Mutating a minibinder against a 3-hydroxyacyl-CoA dehydrogenase domain protein

The target is the 3-hydroxyacyl-CoA dehydrogenase C-terminal domain-containing protein from Solirubrobacterales bacterium.

Target sequence: MVIAGDTMIAEDLRGAAAAAGWDVREPADAEGELAMLCVDCGADPDGPPLQGAPLAILCAQGALADLDSGGSAAGFHALPGSGLVELTRGEGSSPAACAGAERFFASLGRHTAWVGDAPGLVLGRIVCQIVNESAFAVGEGVGCAADVDTGMVLGLNHPRGPLQWADAIGLDHVLAVLDALQEHYREERYRAAPLLRRMVAEGRLGAATGAGFHDHAADCG

Starting binder sequence: GGDYEELIRIVEDFIEVIVKLPVYALKQGLSVEEMREVVERELRKYIRAMEEAAEKIERRRRRRR

In silico complex, binder last:
């Protein structure tokens, strides 16, 4: 099993796969070996190519159709803290990639669902927009991050606030999905909030950086 | 794929309301119960729209068979 990428989503998947008993390698450590599945969470395009195994691509920076130059991969989208992994396929997706992705994510105890192709698939597309509207509310002075999260938790009985969830996902991931949605659909609803874009440019990416919409300094230790 | 796009669009139309309405209610001093009632009322509008869209999808699938 190869998992590529250095985002919070990639680290979440590596941890879950290791806990489930998978022999998890990064691309450099798997050179010359055949993997059951390669999971690309945003591999370095200048790094070693993912070797001849079935491929599953994280649909964050684009739809599967945008990201899969080889045309045989399956697509997926997953968020930290969700038990759902969404899967997508194109006309050229190989049976091995589709079956491999389904079996892998199910082995992690995740529920899988096949959905239509889009940046962020279905759940990611919706969650990233909820985060984006929350970021607009903060940037426009409607309320602070705590107000927005409190309103969502109390008003909708949501288990966590959207801005707290964004800090766990990574603000760079949220921005990438929104930018990809805007490119894909060319609609104003996907335009990233200026506050969100500014925070990403400043390196305030959430829990992994010790700060996002909330203060996470204790988590950095 | 495209069969579910209408449902997704209905959800997207609701997102701004679902985020901003609880924040405004909180800032105006509404109780949690008053806030939930306002949000629930708005949510019902979108549930009805989603049910209608889902019926269209089912009718299209039956005709293709």
């Amino acid at each position: 099993m190869v998992i590529a990428g250095d985002t919070m989503i990639a680290e979440d998947l590596r941890g879950a796969a290791a806990a489930a008993g998978w022999d998890v390698r990064e691309p450099a450590d798997a050179e010359g070996e055949l993997a059951m599945l390669c999971v690309d969470c945003g591999a370095d395009p200048d790094g070693p190519p993912l070797q001849g195994a079935p491929l599953a691509i994280l649909c964050a920076q684009g739809a599967l159709a945008d990201l899969d130059s080889g045309g045989s991969a399956a697509g997926f989208h997953a968020l930290p803290g969700s038990g759902l992994v969404e899967l997508t396929r194109g006309e050229g997706s190989s049976p091995a990639a589709c079956a491999g992705a389904e079996r892998f994510f199910a082995s992690l105890g995740r529920h899988t669902a096949w959905v239509g192709d889009a940046p962020g698939l279905v759940l990611g597309r919706i969650v990233c927009q909820i985060v984006n509207e929350s970021a607009f509310a903060v940037g426009e002075g409607v309320g602070c991050a705590a107000d927005v999260d409190t309103g969502m938790v109390l008003g909708l009985n949501h288990p966590r606030g959207p801005l707290q969830w964004a800090d766990a996902i990574g603000l760079d991931h949220v921005l990438a999905v929104l930018d990809a949605l805007q490119e894909h659909y060319r609609e104003e609803r996907y335009r990233a909030a200026p506050l969100l874009r500014r925070m990403v440019a400043e390196g305030r990416l959430g829990a992994a950086t010790g700060a996002g919409f909330h203060d996470h300094a204790a988590d950095c230790g | 794929g495209g069969d579910y796009e209408e449902l997704i669009r209905i959800v997207e139309d609701f997102i701004e309301v679902i985020v901003k309405l609880p924040v405004y209610a909180l800032k105006q001093g509404l109780s949690v119960e008053e806030m939930r009632e306002v949000v629930e009322r708005e949510l019902r509008k979108y549930i009805r729209a989603m049910e209608e869209a889902a019926e269209k999808i089912e009718r299209r699938r039956r005709r293709r068979r």

All structures and binding changes here are computed predictions, not laboratory observations.

What mutating the binder's Lys20 to Glu and Arg36 to Leu does to predicted binding is weaken it severely. Lys20, on the first helix, forms a salt bridge with the target's Glu140 (three-digit positions always belong to the target). Arg36, on the second, hydrogen-bonds to the Leu154 backbone. Glutamate probably brings repulsion, and leucine's side chain cannot hydrogen-bond. The variant finds no reliable placement, and the start remains the running best.

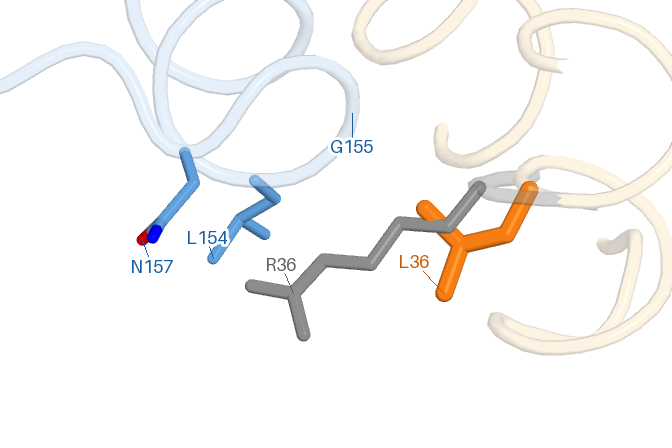
Arg36 to Leu, overlaid on the earlier pose near Leu154 and Gly155, with the old side chain gray, the new one orange and target residues blue. In every panel, a dashed line is a polar contact in that particular model; only those that persist from model to model count as bonds in the text.

With Glu5 to Gln, Glu12 to Asp and Asp13 to Glu, predicted affinity falls sharply. These first-helix acids pair with the target's Arg125 and Arg189, and Glu12 also hydrogen-bonds to Gln129 and Tyr190. Removing one charge and shifting two may disrupt that network, and no dependable pose emerges.

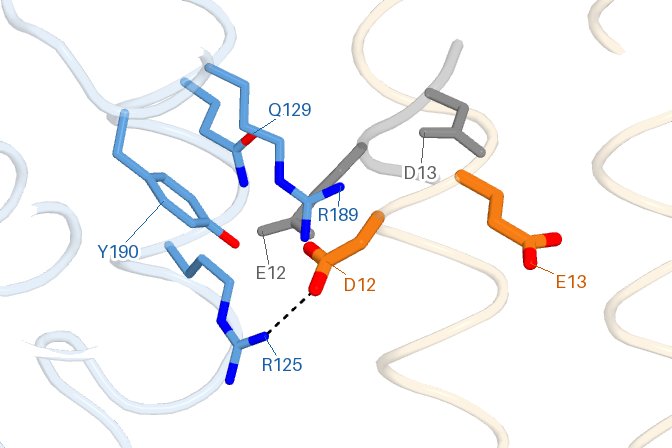
Glu12 to Asp and Asp13 to Glu, with Arg125, Gln129, Arg189 and Tyr190.

Next come Ile15 to Val and Glu16 to Val, and modelled binding worsens. The shorter Val15 keeps Gln129, Ile130 and Glu133 but loses Ile126. Val16 removes a negative charge beside Glu133, yet any relief seems outweighed, perhaps by lost packing.

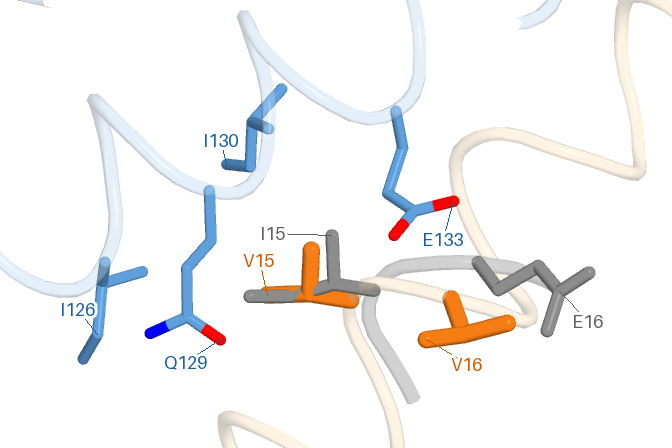
Ile15 to Val and Glu16 to Val, with Ile126, Gln129, Ile130 and Glu133.

Predicted affinity for the Tyr24 to Arg and Val32 to Ala variant goes up. Arg24 only grazes Val142, where tyrosine rested, while Ala32 still meets Leu154 and the binder's Met35 gains Gly151. These small shifts do not clearly explain the gain. This design becomes the running best.

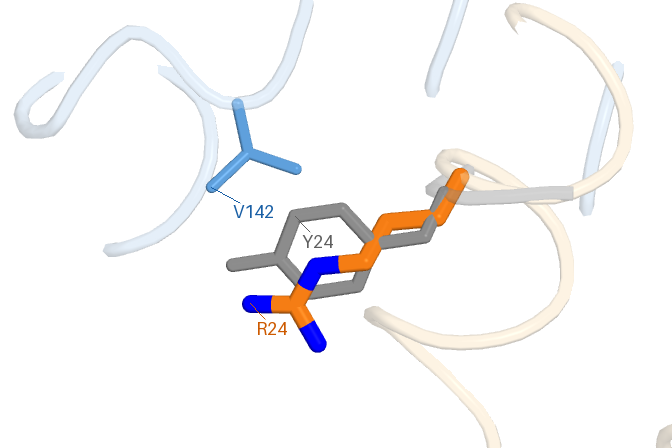
Tyr24 to Arg, beside Val142.

The computed verdict on Tyr4 to Gln, Leu26 to Tyr and Leu43 to Val is improved binding. Tyr4 had no lasting contact, whereas Gln4 hydrogen-bonds to the Gly116 backbone and lies against Val122. Tyr26 keeps leucine's contacts with Asp147 and Thr150 and extends to Gly151 and Leu154, plausibly because a flat ring suits the surface over a glycine. Val43 just brushes Leu156. Credit cannot be divided, and all three are carried forward.

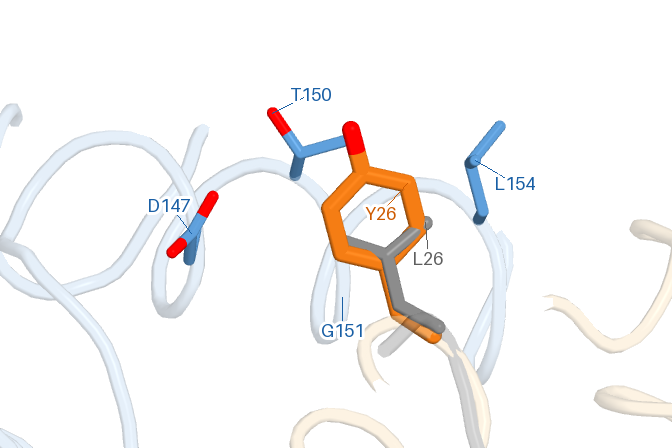
Leu26 to Tyr, with Asp147, Thr150, Gly151 and Leu154.

Mutating Ile15 to His and Met35 to Tyr weakens predicted binding drastically, leaving no trustworthy pose. Ile15 sits against Gln129, Ile130 and Glu133, and Met35 against Gly151, Leu154 and Gly155. Rigid, partly polar rings may fit these close-packed sites poorly.

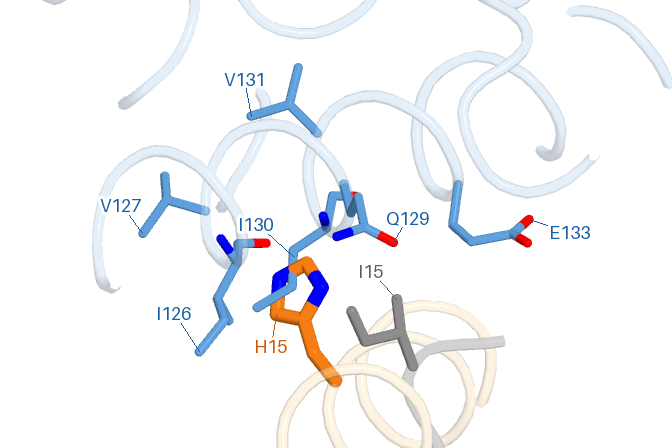
Ile15 to His, overlaid on the earlier pose near Ile126, Gln129, Ile130 and Glu133.

With Glu5 to Asp, Glu16 to Pro and Val39 to Ile, predicted affinity stays about where it was. Asp5 preserves the salt bridge to Arg125 and a hydrogen bond to Tyr185. Pro16 still touches Glu133, and Ile39 keeps Gly155 but loses Leu156. Proline usually strains a helix, so this tolerance deserves caution. The running best stands.

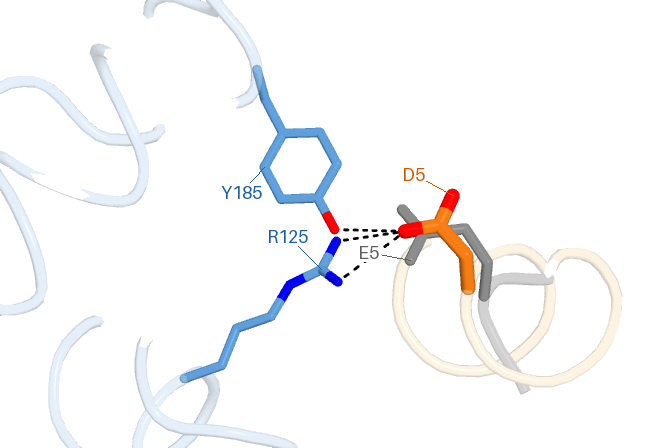
Glu5 to Asp, with Arg125 and Tyr185.

For Ile18 to Val and Lys27 to Tyr, modelled binding worsens. Val18 still meets Leu156. Tyr27 reaches Gly143 but trades lysine's salt bridge with Asp147 for a hydrogen bond, and the bridge from Lys20 to Glu140 also disappears. Losing charge pairs on this acidic patch may be the cost.

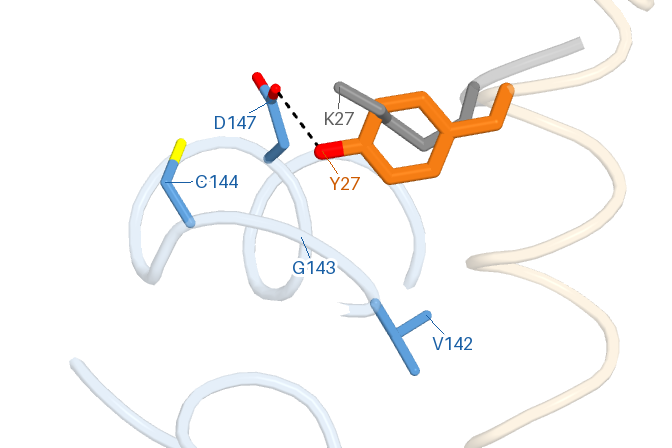
Lys27 to Tyr, with Val142, Gly143, Cys144 and Asp147.

Predicted affinity for the Lys20 to Tyr and Arg36 to Gln variant goes up. Tyr20 gives up the Glu140 salt bridge but hydrogen-bonds to that residue and the Ala137 backbone, while lying against Glu133, Ala137 and Val142. Gln36 restores the Leu154 backbone bond, which arginine no longer makes in the running best. Both plausibly help by combining packing with a hydrogen-bond donor. This design is the new running best.

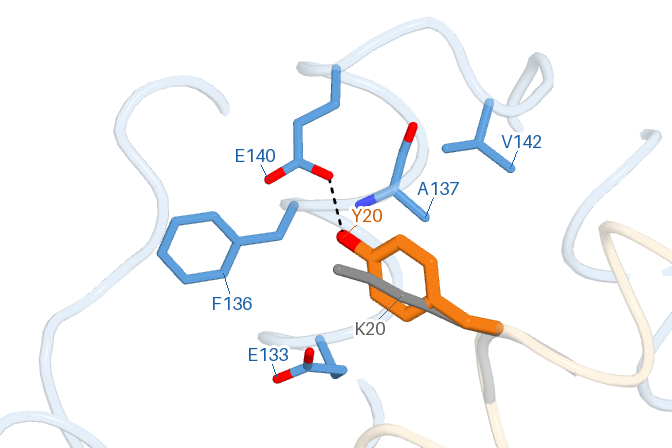
Lys20 to Tyr, with Glu133, Phe136, Ala137, Glu140 and Val142.

The computed verdict on Glu5 to Asp and Arg61 to Gln is essentially unchanged binding. Asp5 again holds Arg125 and Tyr185, and position 61, late in the second helix, has no stable target contact either way. Neither mutation is kept.

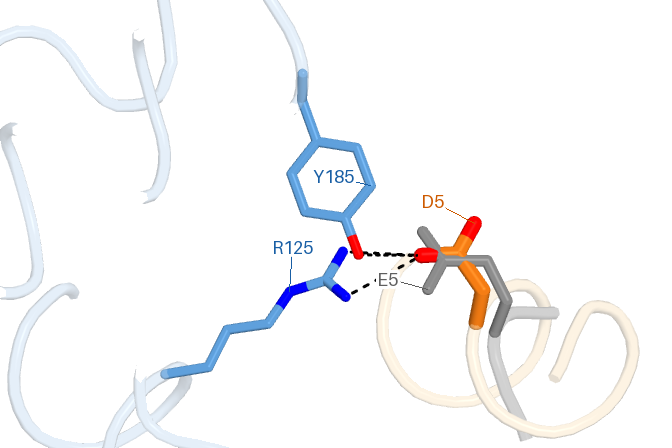
Glu5 to Asp, beside Arg125 and Tyr185.

Combining Gly2 to Pro, Glu5 to Asp and Ala54 to Ile leaves predicted binding much as it is. Positions 2 and 54 stay off the interface, and Asp5 keeps both polar contacts, suggesting that either acid serves here. The running best is retained.

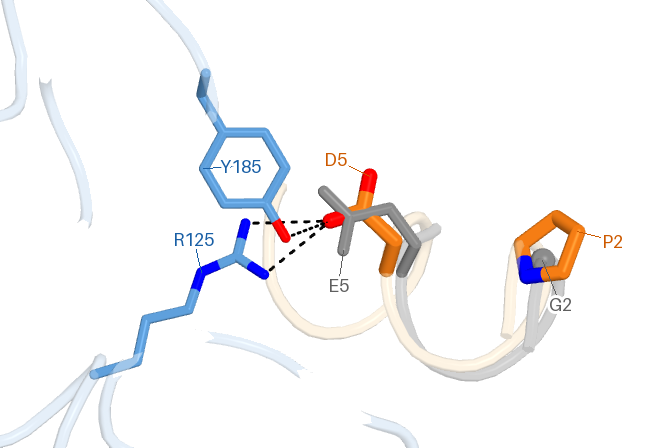
Glu5 to Asp and Gly2 to Pro, with the target's Arg125 and Tyr185.

With Glu5 to Phe and Gln36 to Lys, predicted affinity falls. Phe5 leans on Tyr185 but forfeits the hydrogen bond to it and the salt bridge to Arg125. Lys36 loses the Leu154 backbone bond and only skims that region, while the binder's Pro22 loses Gly151 and Met152. Either polar loss could be responsible.

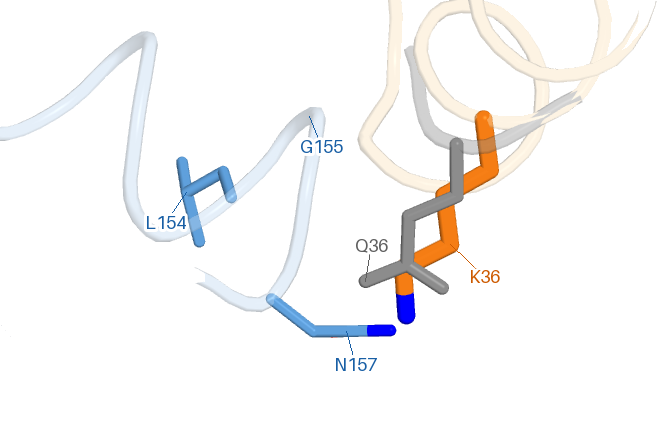
Gln36 to Lys, with Leu154, Gly155 and Asn157.

Then come Pro22 to Lys and Gln36 to His, and modelled binding worsens greatly. Lys22 keeps proline's contacts with Gly151 and Met152, adds Leu156, and hydrogen-bonds to the backbones of Met152 and Leu154. His36, however, loses steady contact with the target. Extra contacts need not mean a better design: burying lysine's charge may be costly, as may losing Gln36.

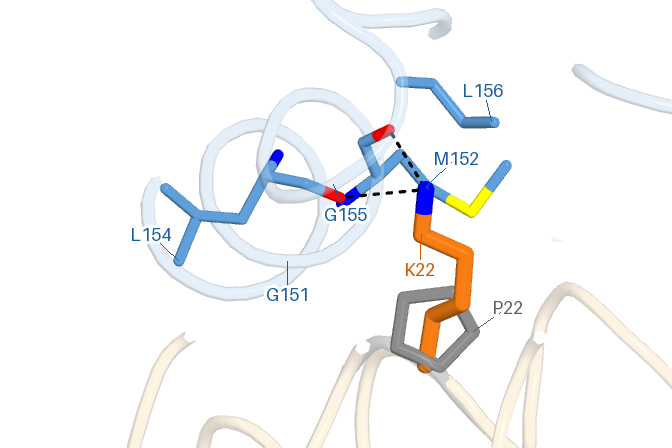
Pro22 to Lys, with Gly151, Met152, Leu154, Gly155 and Leu156.

Predicted affinity for the Gln4 to Glu and Val43 to Arg variant stays about the same. Glu4 retains the Gly116 backbone bond and shifts from Val122 to Val115. Arg43 gives up a marginal touch on Leu156. Both positions appear forgiving, but the running best is unchanged.

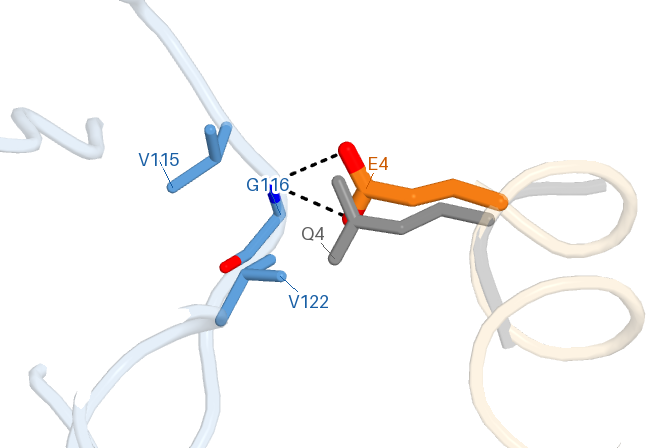
Gln4 to Glu, with Val115, Gly116 and Val122.

The computed verdict on Ile8 to Met, Glu12 to Ala and Ile15 to Ala is much reduced binding. Met8 keeps Arg125 but loses Val122. Ala12 drops the salt bridges to Arg125 and Arg189 and the hydrogen bonds to Gln129 and Tyr190, while Ala15 no longer reaches Glu133. The first helix seems to lose polar anchoring and packing together.

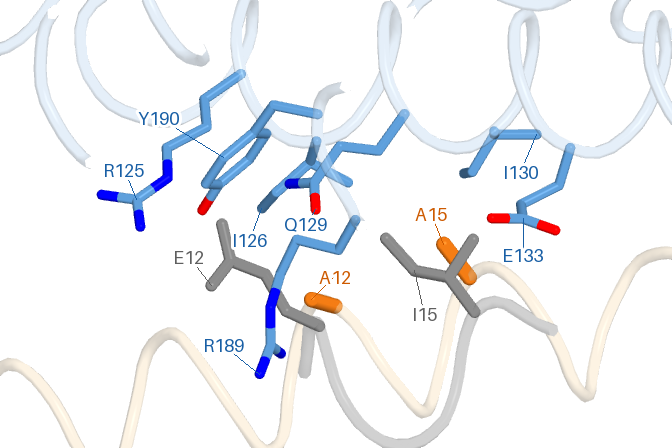
Glu12 to Ala and Ile15 to Ala, with Arg125, Gln129, Ile130, Glu133, Arg189 and Tyr190.

Mutating Glu5 to Ile, Glu12 to Gln and Lys27 to Leu weakens predicted binding severely, and the binder cannot be placed with confidence. All three remove charges that paired with the target, at Arg125, Arg189 or Asp147. Glutamine keeps glutamate's shape, but that does not rescue this combination.

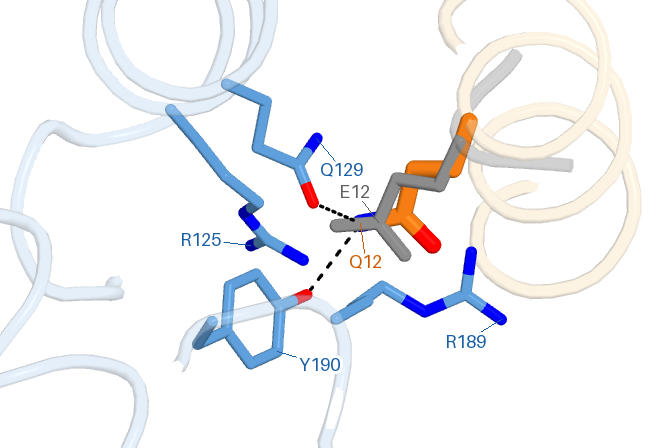
Glu12 to Gln, with Arg125, Gln129, Arg189 and Tyr190.

With Glu5 to Ala and Glu12 to Pro, predicted affinity falls steeply, again without a credible pose. Both acids that paired with Arg125 are gone, and proline may also distort the helix.

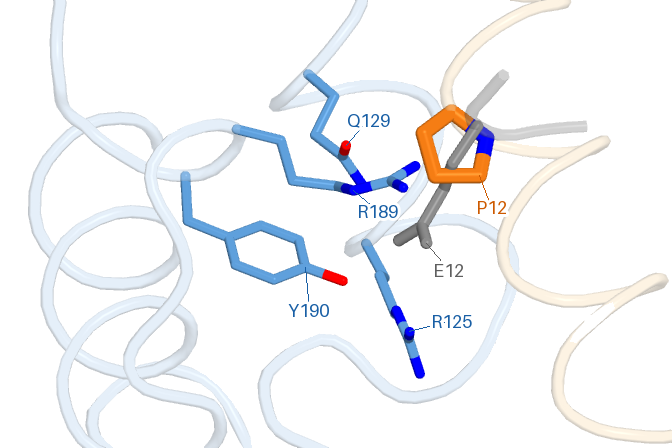
Glu12 to Pro, overlaid on the earlier pose near Arg125, Gln129, Arg189 and Tyr190.

The best design overall is the ninth, predicted to bind far better than the start and with a confidently modelled interface. It carries Tyr4 to Gln, Lys20 to Tyr, Tyr24 to Arg, Leu26 to Tyr, Val32 to Ala, Arg36 to Gln and Leu43 to Val.

Final binder sequence: GGDQEELIRIVEDFIEVIVYLPVRAYKQGLSAEEMQEVVEREVRKYIRAMEEAAEKIERRRRRRR

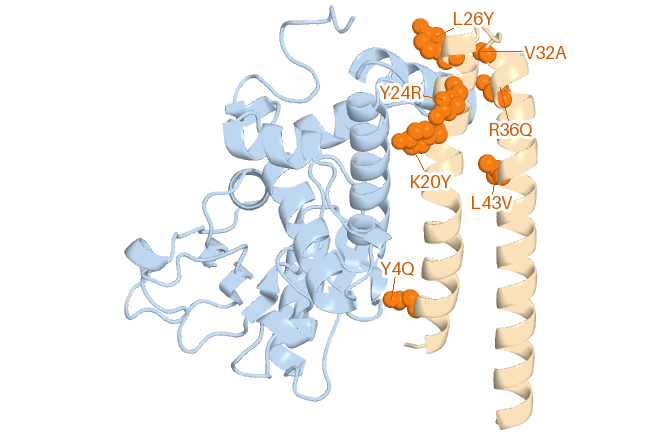
The final complex, with the target pale blue, the binder pale orange and side chains that differ from the start as orange spheres.

The predictions favor acids early in the binder's first helix, facing the target's Arg125 and Arg189: Glu or Asp at 5, Glu at 12 and Asp at 13. Every design that replaces Glu12 fares far worse, although none changes it alone. Alongside these, they favor hydrophobic packing, with Ile8 on Val122 and Ile15 and Val19 on Ile130.

Farther along, they favor Tyr20 reaching Ala137 and Glu140, Tyr26 spanning Asp147 to Leu154, and Lys27 pairing with Asp147. Around the target's Gly151 to Leu156, the preferred set is Pro22, Met35 and a Gln36 that hydrogen-bonds to the backbone.

With the caution that these mutations all came in groups, the predictions argue against removing the acids at 5 and 12, shrinking Ile15 or making it polar, placing an acid at 20, burying a charge at 22, giving up the positive charge at 27, putting a ring at 35, or using Leu, Lys or His at 36.